Tyrosine, charge and a greasy groove: nanobody design notes for a UPF0175 family protein

This site asks a binder to do two things at once. Its helices offer a greasy surface of leucine, alanine, methionine and phenylalanine, but acidic side chains are threaded through it, and a nearby loop adds a lysine and a histidine. A binder must cover the oily parts without leaving the charges unanswered. The target was a bacterial UPF0175 family protein, possibly one domain of it, and the binder was a nanobody. Everything below, structures and rankings alike, was computed from a model's judgement of the interface; nothing was measured.

Target sequence: MNIDIQLQLPESIFSTLHKGKDEIATLLKLCTAVKLYELQQLSQERAAELADMTRTEFLLALRDFKISPYQYSFDDAKQEVKAIIGR

Starting nanobody: QVKLEESGGGSVQTGGSLRLTCAASGRTGVIKVVGWFRQAPGKEREFVSGINLLIDKTGYADSVKGRFTISRDNAKNTVDLQMNSLKPEDTAIYYCAAETRYTGLDVEESYSYWGQGTQVTVSS

Backbone model:
């Protein structure tokens, strides 16, 4: 189940990056997912979900961002367990 | 549907330059990766250059680094390959390929959409 949000962005960002609305939306979700994974706030699976990617696609993105997919896997598992049990 | 069309091929002497253009039509906003591949007579098709359009990351085969430049032309909605300092071994049919999934630039098998190819011939 997805929740819609509405964002207003400066027009200059679209022209600077040479991207349309859909491309910018995709980029925002990808960068947010990658950074929240790096900051240990999302598991690898939840970050992939945010980016609208398969896990394999997200692992490739992590490599492109020079972020190790294995640095945070133990912490990812701990966060997922806490979320499931309510603590 | 994504359709790709290459243009800009032709014949040049060693040391010359050519600019190849890959024009995409159809649902182009979903394309994440564009690659250039080439196939010389009697050889397997090989990666030349690619660009991840989402994060603007580019990649090049070692044999073309420093001589070829891949870029996107937002005004024409094309991906171009500028080929400088051409050598006879650059002679091949050059193919544009595109993919809508997030994939590596040089993974030929991951590209779902291919152009028909354009001939580049470099004479001594």
């Amino acid at each position: 189940m997805n929740i819609d949000i509405q964002l207003q962005l400066p027009e200059s960002i679209f022209s600077t990056l040479h991207k349309g609305k859909d491309e910018i939306a995709t980029l925002l979700k990808l960068c947010t997912a990658v950074k929240l994974y790096e900051l240990q706030q999302l598991s690898q699976e939840r970050a992939a979900e945010l980016a609208d990617m398969t896990r394999t696609e997200f692992l490739l993105a992590l490599r492109d961002f020079k972020i190790s997919p294995y640095q945070y896997s133990f912490d990812d598992a701990k966060q997922e367990v806490k979320a499931i049990i309510g603590r | 549907q994504v359709k790709l069309e290459e243009s800009g091929g032709g014949s040049v002497q060693t040391g010359g330059s050519l600019r190849l253009t890959c024009a995409a039509s159809g649902r182009t906003g979903v394309i994440k990766v564009v690659g250039w591949f080439r196939q010389a007579p009697g050889k397997e098709r090989e990666f030349v250059s690619g660009i991840n359009l989402l994060i603007d990351k580019t990649g090049y085969a070692d044999s073309v680094k420093g001589r070829f430049t891949i870029s996107r032309d937002n005004a024409k909605n094309t991906v171009d390959l500028q080929m400088n300092s051409l050598k006879p071994e650059d002679t091949a049919i050059y193919y544009c390929a595109a993919e809508t999934r997030y994939t590596g630039l040089d993974v030929e098998e991951s590209y779902s959409y291919w152009g028909q190819g354009t001939q580049v011939t470099v004479s001594s």

In the starting model, the binder's CDR3 residue Tyr102 lay against the target's Met53, Leu60, Ala61 and Asp64, and hydrogen-bonded to Asp64. Its neighbour Arg101 rested on the target's Glu57. From CDR2, Leu54 covered the target's Thr26, Leu27 and Leu30, Ile55 met Asp64 and Phe65, and Asp56 and Lys57 formed salt bridges to Lys19 and Asp64. The backbones of Leu53 and Leu54 hydrogen-bonded to Lys19. In the framework, Arg72 paired with Glu23 and Asn74 hydrogen-bonded to His18. This design was the first reference.

Trial 1. The mutations were p.Arg101Ile/p.Tyr102Trp, in CDR3. Arg101 touched the target's Glu57, while Tyr102 covered Met53, Leu60 and Ala61 and hydrogen-bonded to Asp64. The pair ranked worse, and the reference stayed. Trp102 reached further, adding Leu30 and Glu57 and keeping the bond to Asp64, but binder Ile55 lost Asp64 and binder Asp56 lost its salt bridge to Lys19. Those losses may have outweighed the larger ring's gains; the two mutations cannot be separated.

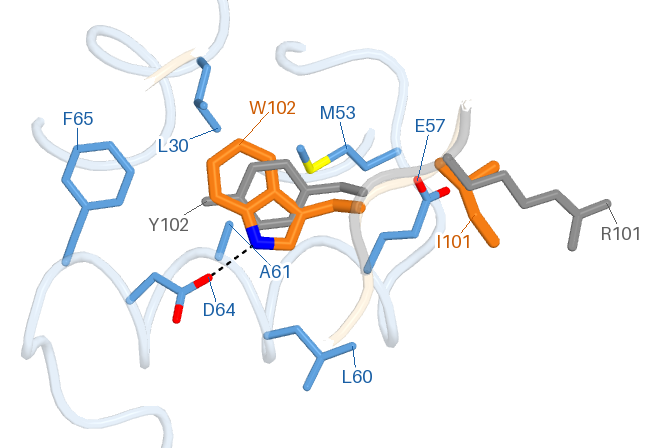
Close-up of p.Arg101Ile/p.Tyr102Trp near target residues Glu57, Leu60 and Asp64, with the old side chains gray, the new ones orange and the target's residues blue. Only one of the repeated predictions is pictured each time, with dashes for its possible hydrogen bonds; only those that persist from model to model count as bonds in the text.

Trial 2. Here p.Tyr102Ile replaced the same tyrosine, with its greasy contacts and its bond to the target's Asp64, by a branched, purely oily side chain. It was predicted to bind far worse and was dropped. The model settled on no reliable placement, so new contacts could not be read. Isoleucine has neither an aromatic ring nor a hydrogen-bonding group, which probably mattered.

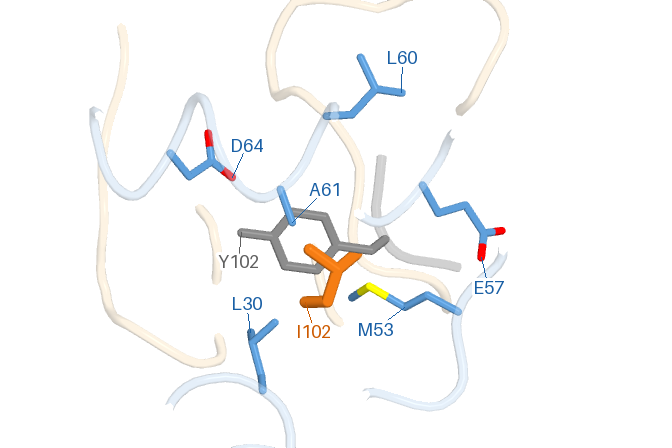
Close-up of p.Tyr102Ile near target residues Met53, Leu60 and Asp64.

Trial 3. The mutations p.Lys32Asn/p.Tyr102Ser changed CDR1 and CDR3 together. Lys32 had only a marginal contact with the target's Thr26; Tyr102 held its place over Leu60, Ala61 and Asp64. The double mutant underperformed the reference in silico by a wide margin, and the reference was kept. No dependable pose emerged. Serine can hydrogen-bond but is too small to cover much greasy surface, a likely factor, though Asn32 may have contributed.

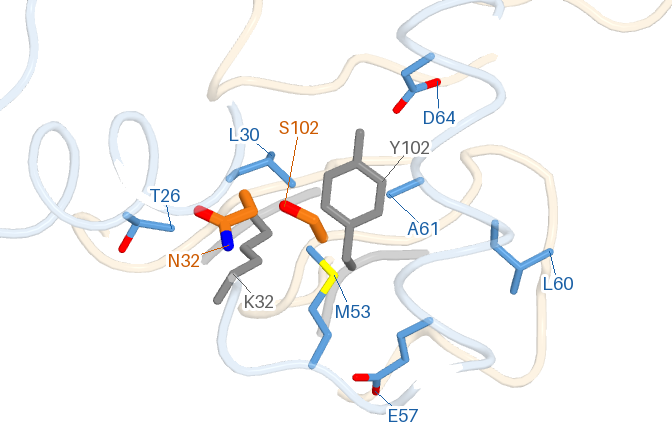
Close-up of p.Lys32Asn/p.Tyr102Ser near target residues Thr26, Leu60 and Asp64.

Trial 4. Next came p.Gly29Ala/p.Arg101Glu. Gly29, in CDR1, came just within reach of the target's Glu23, and Arg101 lay on Glu57. The mutations gave a far worse ranking and were not carried forward. The contacts could not be judged, as the predicted pose was unreliable. Glu101 would bring a negative charge towards the acidic Glu57, so repulsion is a plausible cause, but the share owed to Ala29 is unknown.

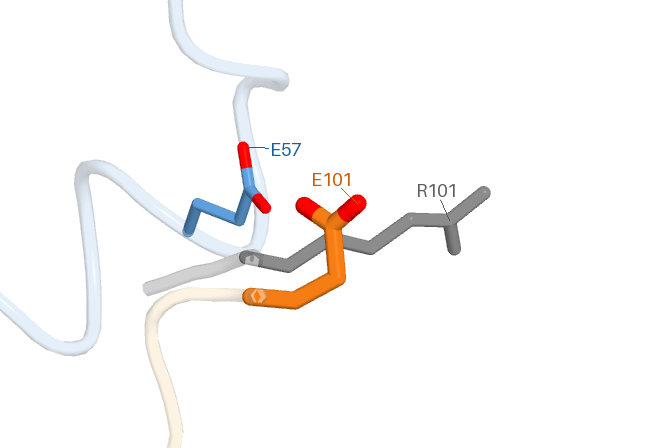
Close-up of p.Arg101Glu near target residue Glu57.

Trial 5. A single CDR2 mutation, p.Ile55Trp, exchanged a medium-sized oily side chain for a large aromatic one. Ile55 touched the target's Asp64 and Phe65. The variant was predicted to bind much worse, leaving the reference unchanged. With no trustworthy pose, the cause stayed open; tryptophan's bulk may simply have been too much for the space.

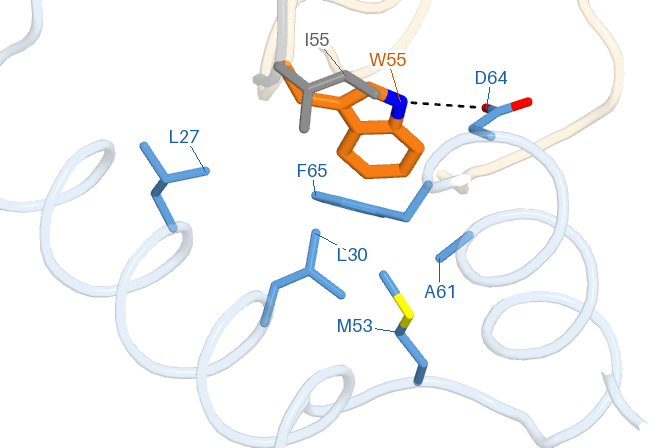
Close-up of p.Ile55Trp near target residues Leu27, Asp64 and Phe65.

Trial 6. With p.Tyr102Asp, the aromatic side chain over the target's Met53, Leu60, Ala61 and Asp64 became a short, negatively charged one. It ranked far worse, and Tyr102 was retained. The model offered no firm arrangement to inspect. An acid placed near the target's own Asp64 would be expected to repel it, besides covering little greasy surface.

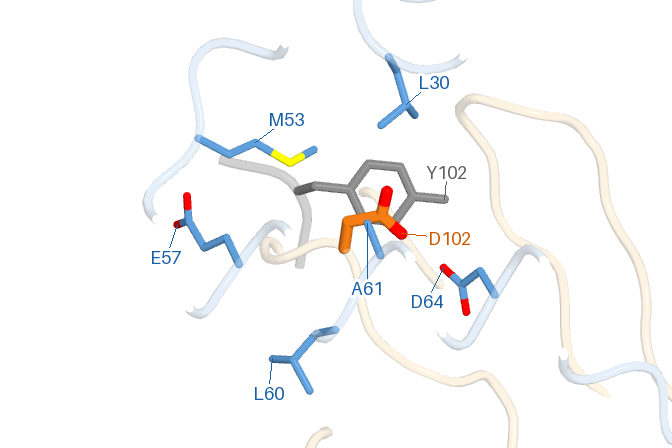
Close-up of p.Tyr102Asp near target residues Glu57, Leu60 and Asp64.

Trial 7. The mutations p.Gly29Asn/p.Leu54Phe paired a CDR1 change with one in CDR2. Gly29 had slight contact with the target's Glu23; Leu54 covered Thr26, Leu27 and Leu30, and its backbone hydrogen-bonded to Lys19. Together they underperformed badly in silico and were set aside. The pose was too uncertain to show what Phe54 did. It is bulkier than leucine, which may have disturbed the fit, but the trial cannot assign the loss to either mutation.

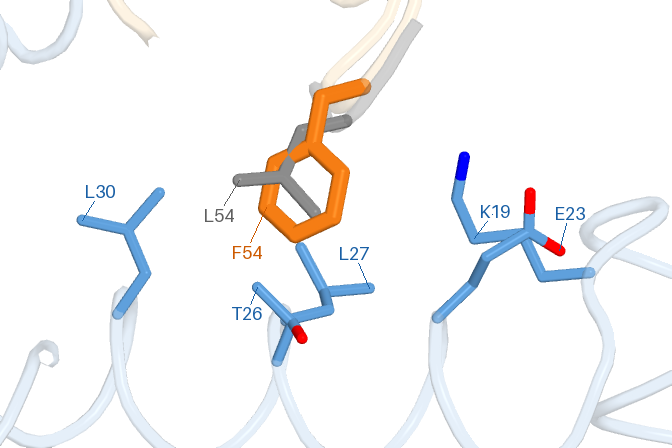
Close-up of p.Leu54Phe near target residues Lys19, Thr26, Leu27 and Leu30.

Trial 8. In p.Ile55Leu/p.Tyr102Met, Ile55, beside the target's Asp64 and Phe65, took on a different oily shape, while Tyr102 gave way to a flexible, non-aromatic side chain. The combination was predicted to bind far worse, so the reference stood. No settled pose was available. Methionine could not replace the tyrosine's hydroxyl bond to Asp64, a likely part of the loss; the effect of Leu55 remained hidden.

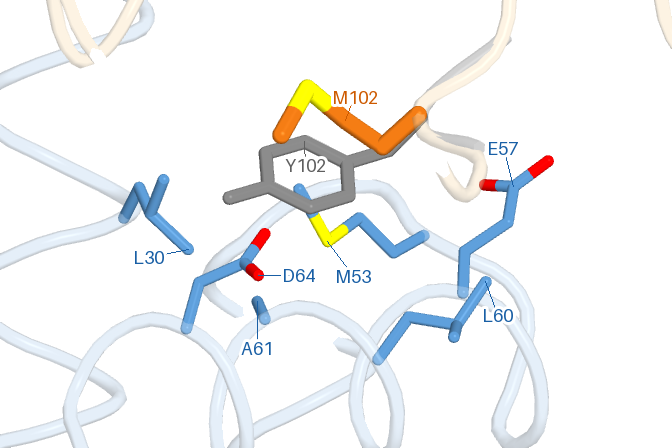
Close-up of p.Tyr102Met, laid onto the earlier design's pose, near target residues Met53, Leu60 and Asp64.

Trial 9. The mutation p.Ser110Asp put a negative charge late in CDR3, where Ser110 had no lasting contact with the target. It outperformed the reference in silico and became the new reference. Asp110 made no steady target contact either, so the contacts do not explain the gain. An effect within the binder itself is possible, but nothing here shows one.

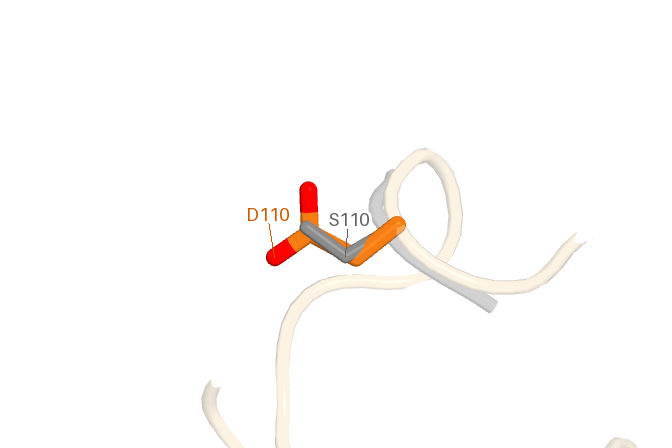
Close-up of p.Ser110Asp, with no target residue close enough to be drawn.

Trial 10. Two small changes were made on that design, p.Thr28Ser/p.Gly104Thr. Thr28, in CDR1, had no steady contact, and Gly104, in CDR3, only grazed the target's Leu60. The pair ranked better and was carried forward as the reference. Thr104 now lay against Leu60, and binder Val30 gained contact with Asp22 and Glu23. The extra side chain at 104 probably helped cover Leu60, but the mutations were not tested apart.

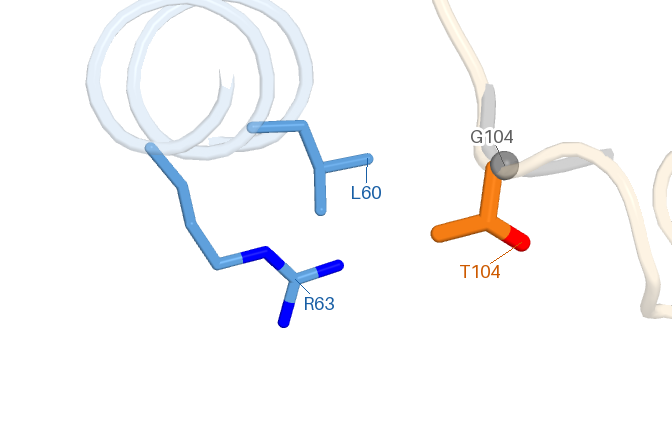
Close-up of p.Gly104Thr near target residues Leu60 and Arg63.

Trial 11. In the reference by then, Tyr102 also touched the target's Leu30 and Glu57, alongside Met53, Leu60, Ala61 and Asp64. The mutation p.Tyr102Phe kept the ring and removed only the hydroxyl. It was predicted to bind far worse and was rejected. Phe102 still covered the greasy residues but lost Glu57 and the hydrogen bond to Asp64, while binder Lys57 gained some contact with Asp64. The ring alone was evidently not enough in the model; the missing hydroxyl is the likely reason.

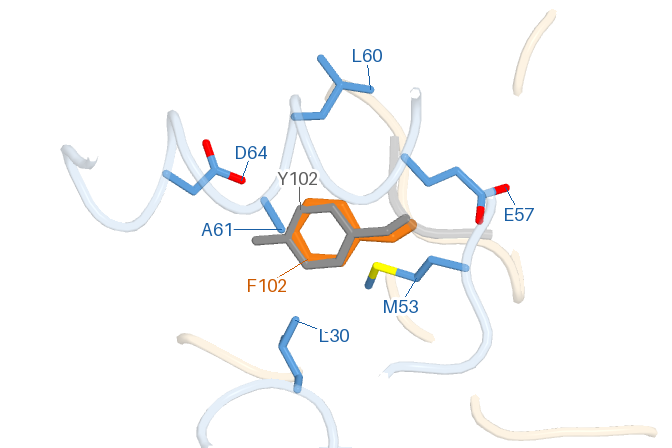
Close-up of p.Tyr102Phe near target residues Leu30, Leu60 and Asp64.

Trial 12. The mutation p.Tyr102Arg offered a long, positive side chain to a spot where the target has both oily residues and the acids Glu57 and Asp64. It ranked far worse, and the reference did not change. Arg102 kept only Glu57. Elsewhere in the binder, Lys57 lost its salt bridge to Asp64 and Thr104 lost Leu60, despite new contacts from Val30 to Thr26, Asn52 to Asp64 and the Leu54 backbone to Lys19. Charge attraction probably could not repay the lost greasy cover.

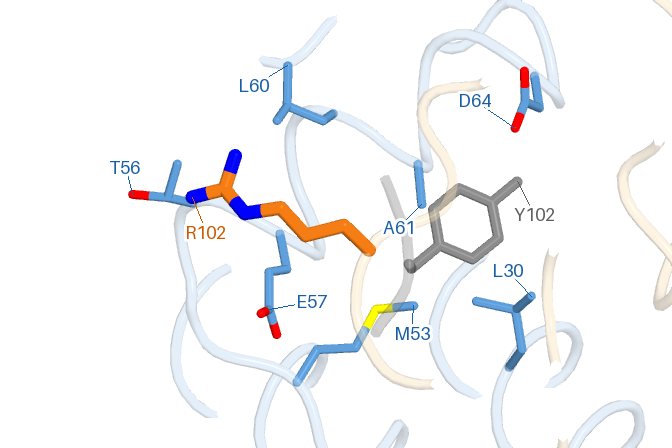
Close-up of p.Tyr102Arg near target residues Thr56, Glu57, Leu60 and Asp64.

Trial 13. The mutations p.Leu53Gln/p.Ile55Trp both fell in CDR2. Leu53 hydrogen-bonded through its backbone to the target's Lys19, and Ile55 sat against Asp64 and Phe65. This pair, too, was predicted to bind much worse and went no further. Gln53 kept the backbone bond, and the Leu54 backbone gained one to Lys19. Trp55 shifted to Leu27, Leu30 and Phe65, giving up Asp64. More oily contact did not bring a better ranking, perhaps because the large ring disturbed the fit.

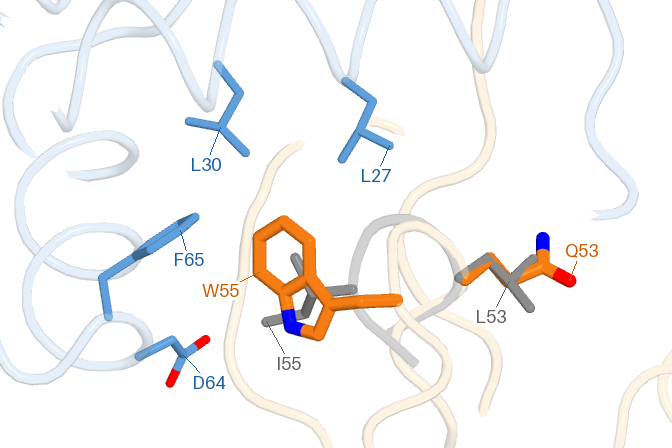
Close-up of p.Leu53Gln/p.Ile55Trp near target residues Leu27, Leu30, Asp64 and Phe65.

Trial 14. With p.Lys32Asn/p.Tyr102Leu, Lys32 again had little to lose at the target's Thr26, whereas Tyr102 spanned the oily patch and hydrogen-bonded to Asp64. The double mutant ranked far below the reference, which was kept. The contacts could not be read with any confidence. Leucine is greasy but cannot form the tyrosine's side-chain hydrogen bond, a probable contributor, with Asn32 again a confounder.

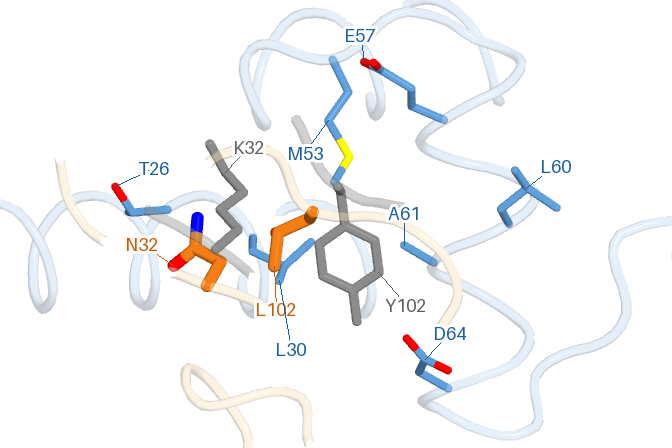
Close-up of p.Lys32Asn/p.Tyr102Leu near target residues Thr26, Leu60 and Asp64.

Trial 15. The mutation p.Asn52Val swapped a polar CDR2 side chain, in slight contact with the target's Asp64, for an oily one of similar size. It underperformed by a large margin in silico and was discarded. No reliable pose was returned. Valine cannot offer Asp64 a polar partner, but so faint a contact hardly accounts for so large a drop.

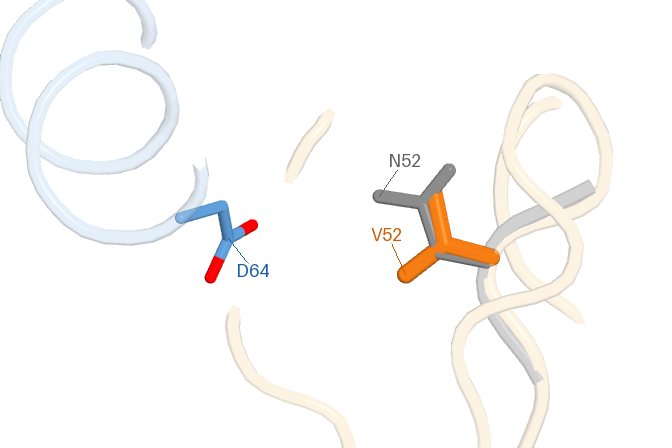
Close-up of p.Asn52Val, laid onto the earlier design's pose, near target residue Asp64.

Trial 16. The mutation p.Tyr102His retained an aromatic ring able to hydrogen-bond, though a smaller one, at the position facing the target's Leu30, Met53, Glu57, Leu60, Ala61 and Asp64. It was predicted to bind far worse, and Tyr102 stayed. His102 held Met53, Leu60 and Ala61, kept a hydrogen bond to Asp64 and gained one from its backbone to Glu57, but lost Leu30. The smaller ring's reduced cover is a possible reason.

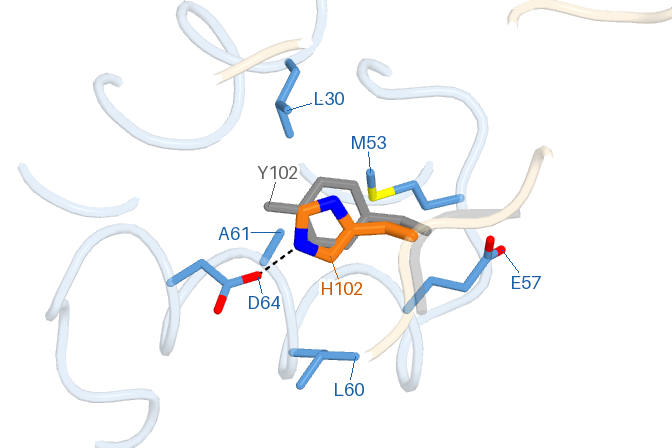
Close-up of p.Tyr102His near target residues Leu30, Glu57, Leu60 and Asp64.

Trial 17. Last, p.Asp56Tyr replaced an acidic CDR2 residue that, in the reference of the time, only brushed the target's Lys19. The two designs ranked about level, so the mutation was not adopted. The Tyr56 side chain hydrogen-bonded to the backbone of Leu17, and the binder's Leu54 backbone gained a bond to Lys19. One weak polar contact had perhaps been traded for others of similar worth.

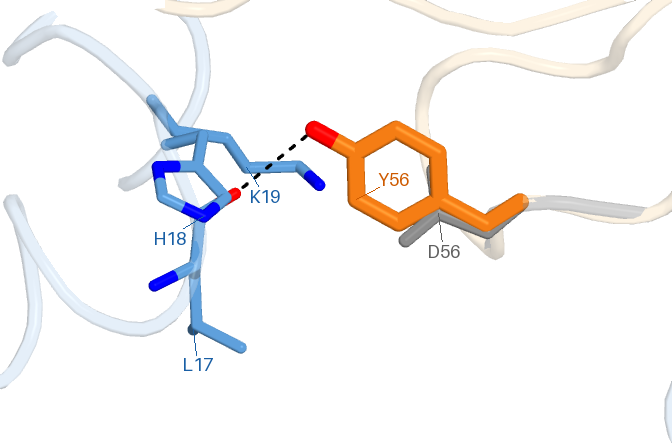
Close-up of p.Asp56Tyr near target residues Leu17, His18 and Lys19.

The best design overall was therefore the reference from trial 10, the start plus p.Thr28Ser/p.Gly104Thr/p.Ser110Asp. It was predicted to bind far better than the start, with moderate confidence in its interface.

Final nanobody: QVKLEESGGGSVQTGGSLRLTCAASGRSGVIKVVGWFRQAPGKEREFVSGINLLIDKTGYADSVKGRFTISRDNAKNTVDLQMNSLKPEDTAIYYCAAETRYTTLDVEEDYSYWGQGTQVTVSS

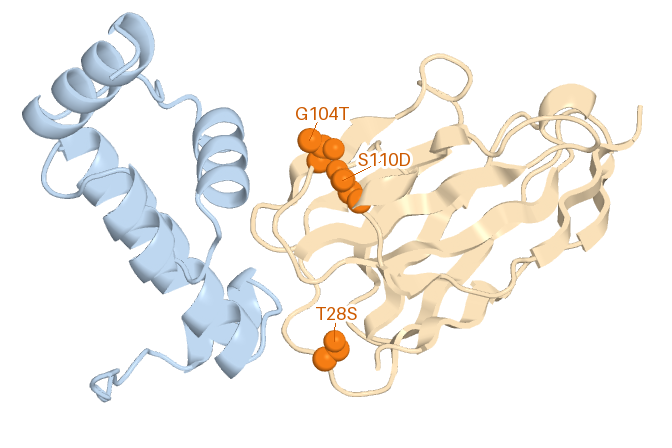
The whole final complex, with the target pale blue, the binder pale orange and the side chains that differ from the start shown as orange spheres.

What this target wants from a binder, as far as the predictions favor anything, is above all a tyrosine at 102. It pairs a broad ring over the target's Leu30, Met53, Leu60 and Ala61 with a hydrogen bond to Asp64. Phenylalanine kept the ring without that bond, histidine kept the bond with less cover, and both ranked far worse alone. So did isoleucine, aspartate and arginine. Tryptophan's loss was milder, but it came with p.Arg101Ile.

Around that anchor, the predictions favored a medium-sized oily residue at 55, where tryptophan failed alone and in a pair; leucine there was never isolated. Asparagine at 52 was preferred to valine, for reasons the contacts leave unclear. Arginine at 101 suits the acidic Glu57, though both replacements came with other mutations. Threonine at 104 probably helps by covering Leu60, and aspartate at 110 helped without touching the target. Position 56 appeared tolerant. In the final model, Lys57 and Arg72 answered Asp64 and Glu23, and Asn74 met His18; none of the three was tested, so keeping them is only the cautious choice. The main things to avoid are an acid at 102, facing the target's own acids, and the assumption that more greasy contact or one well-placed charge can stand in for tyrosine's combination of the two roles.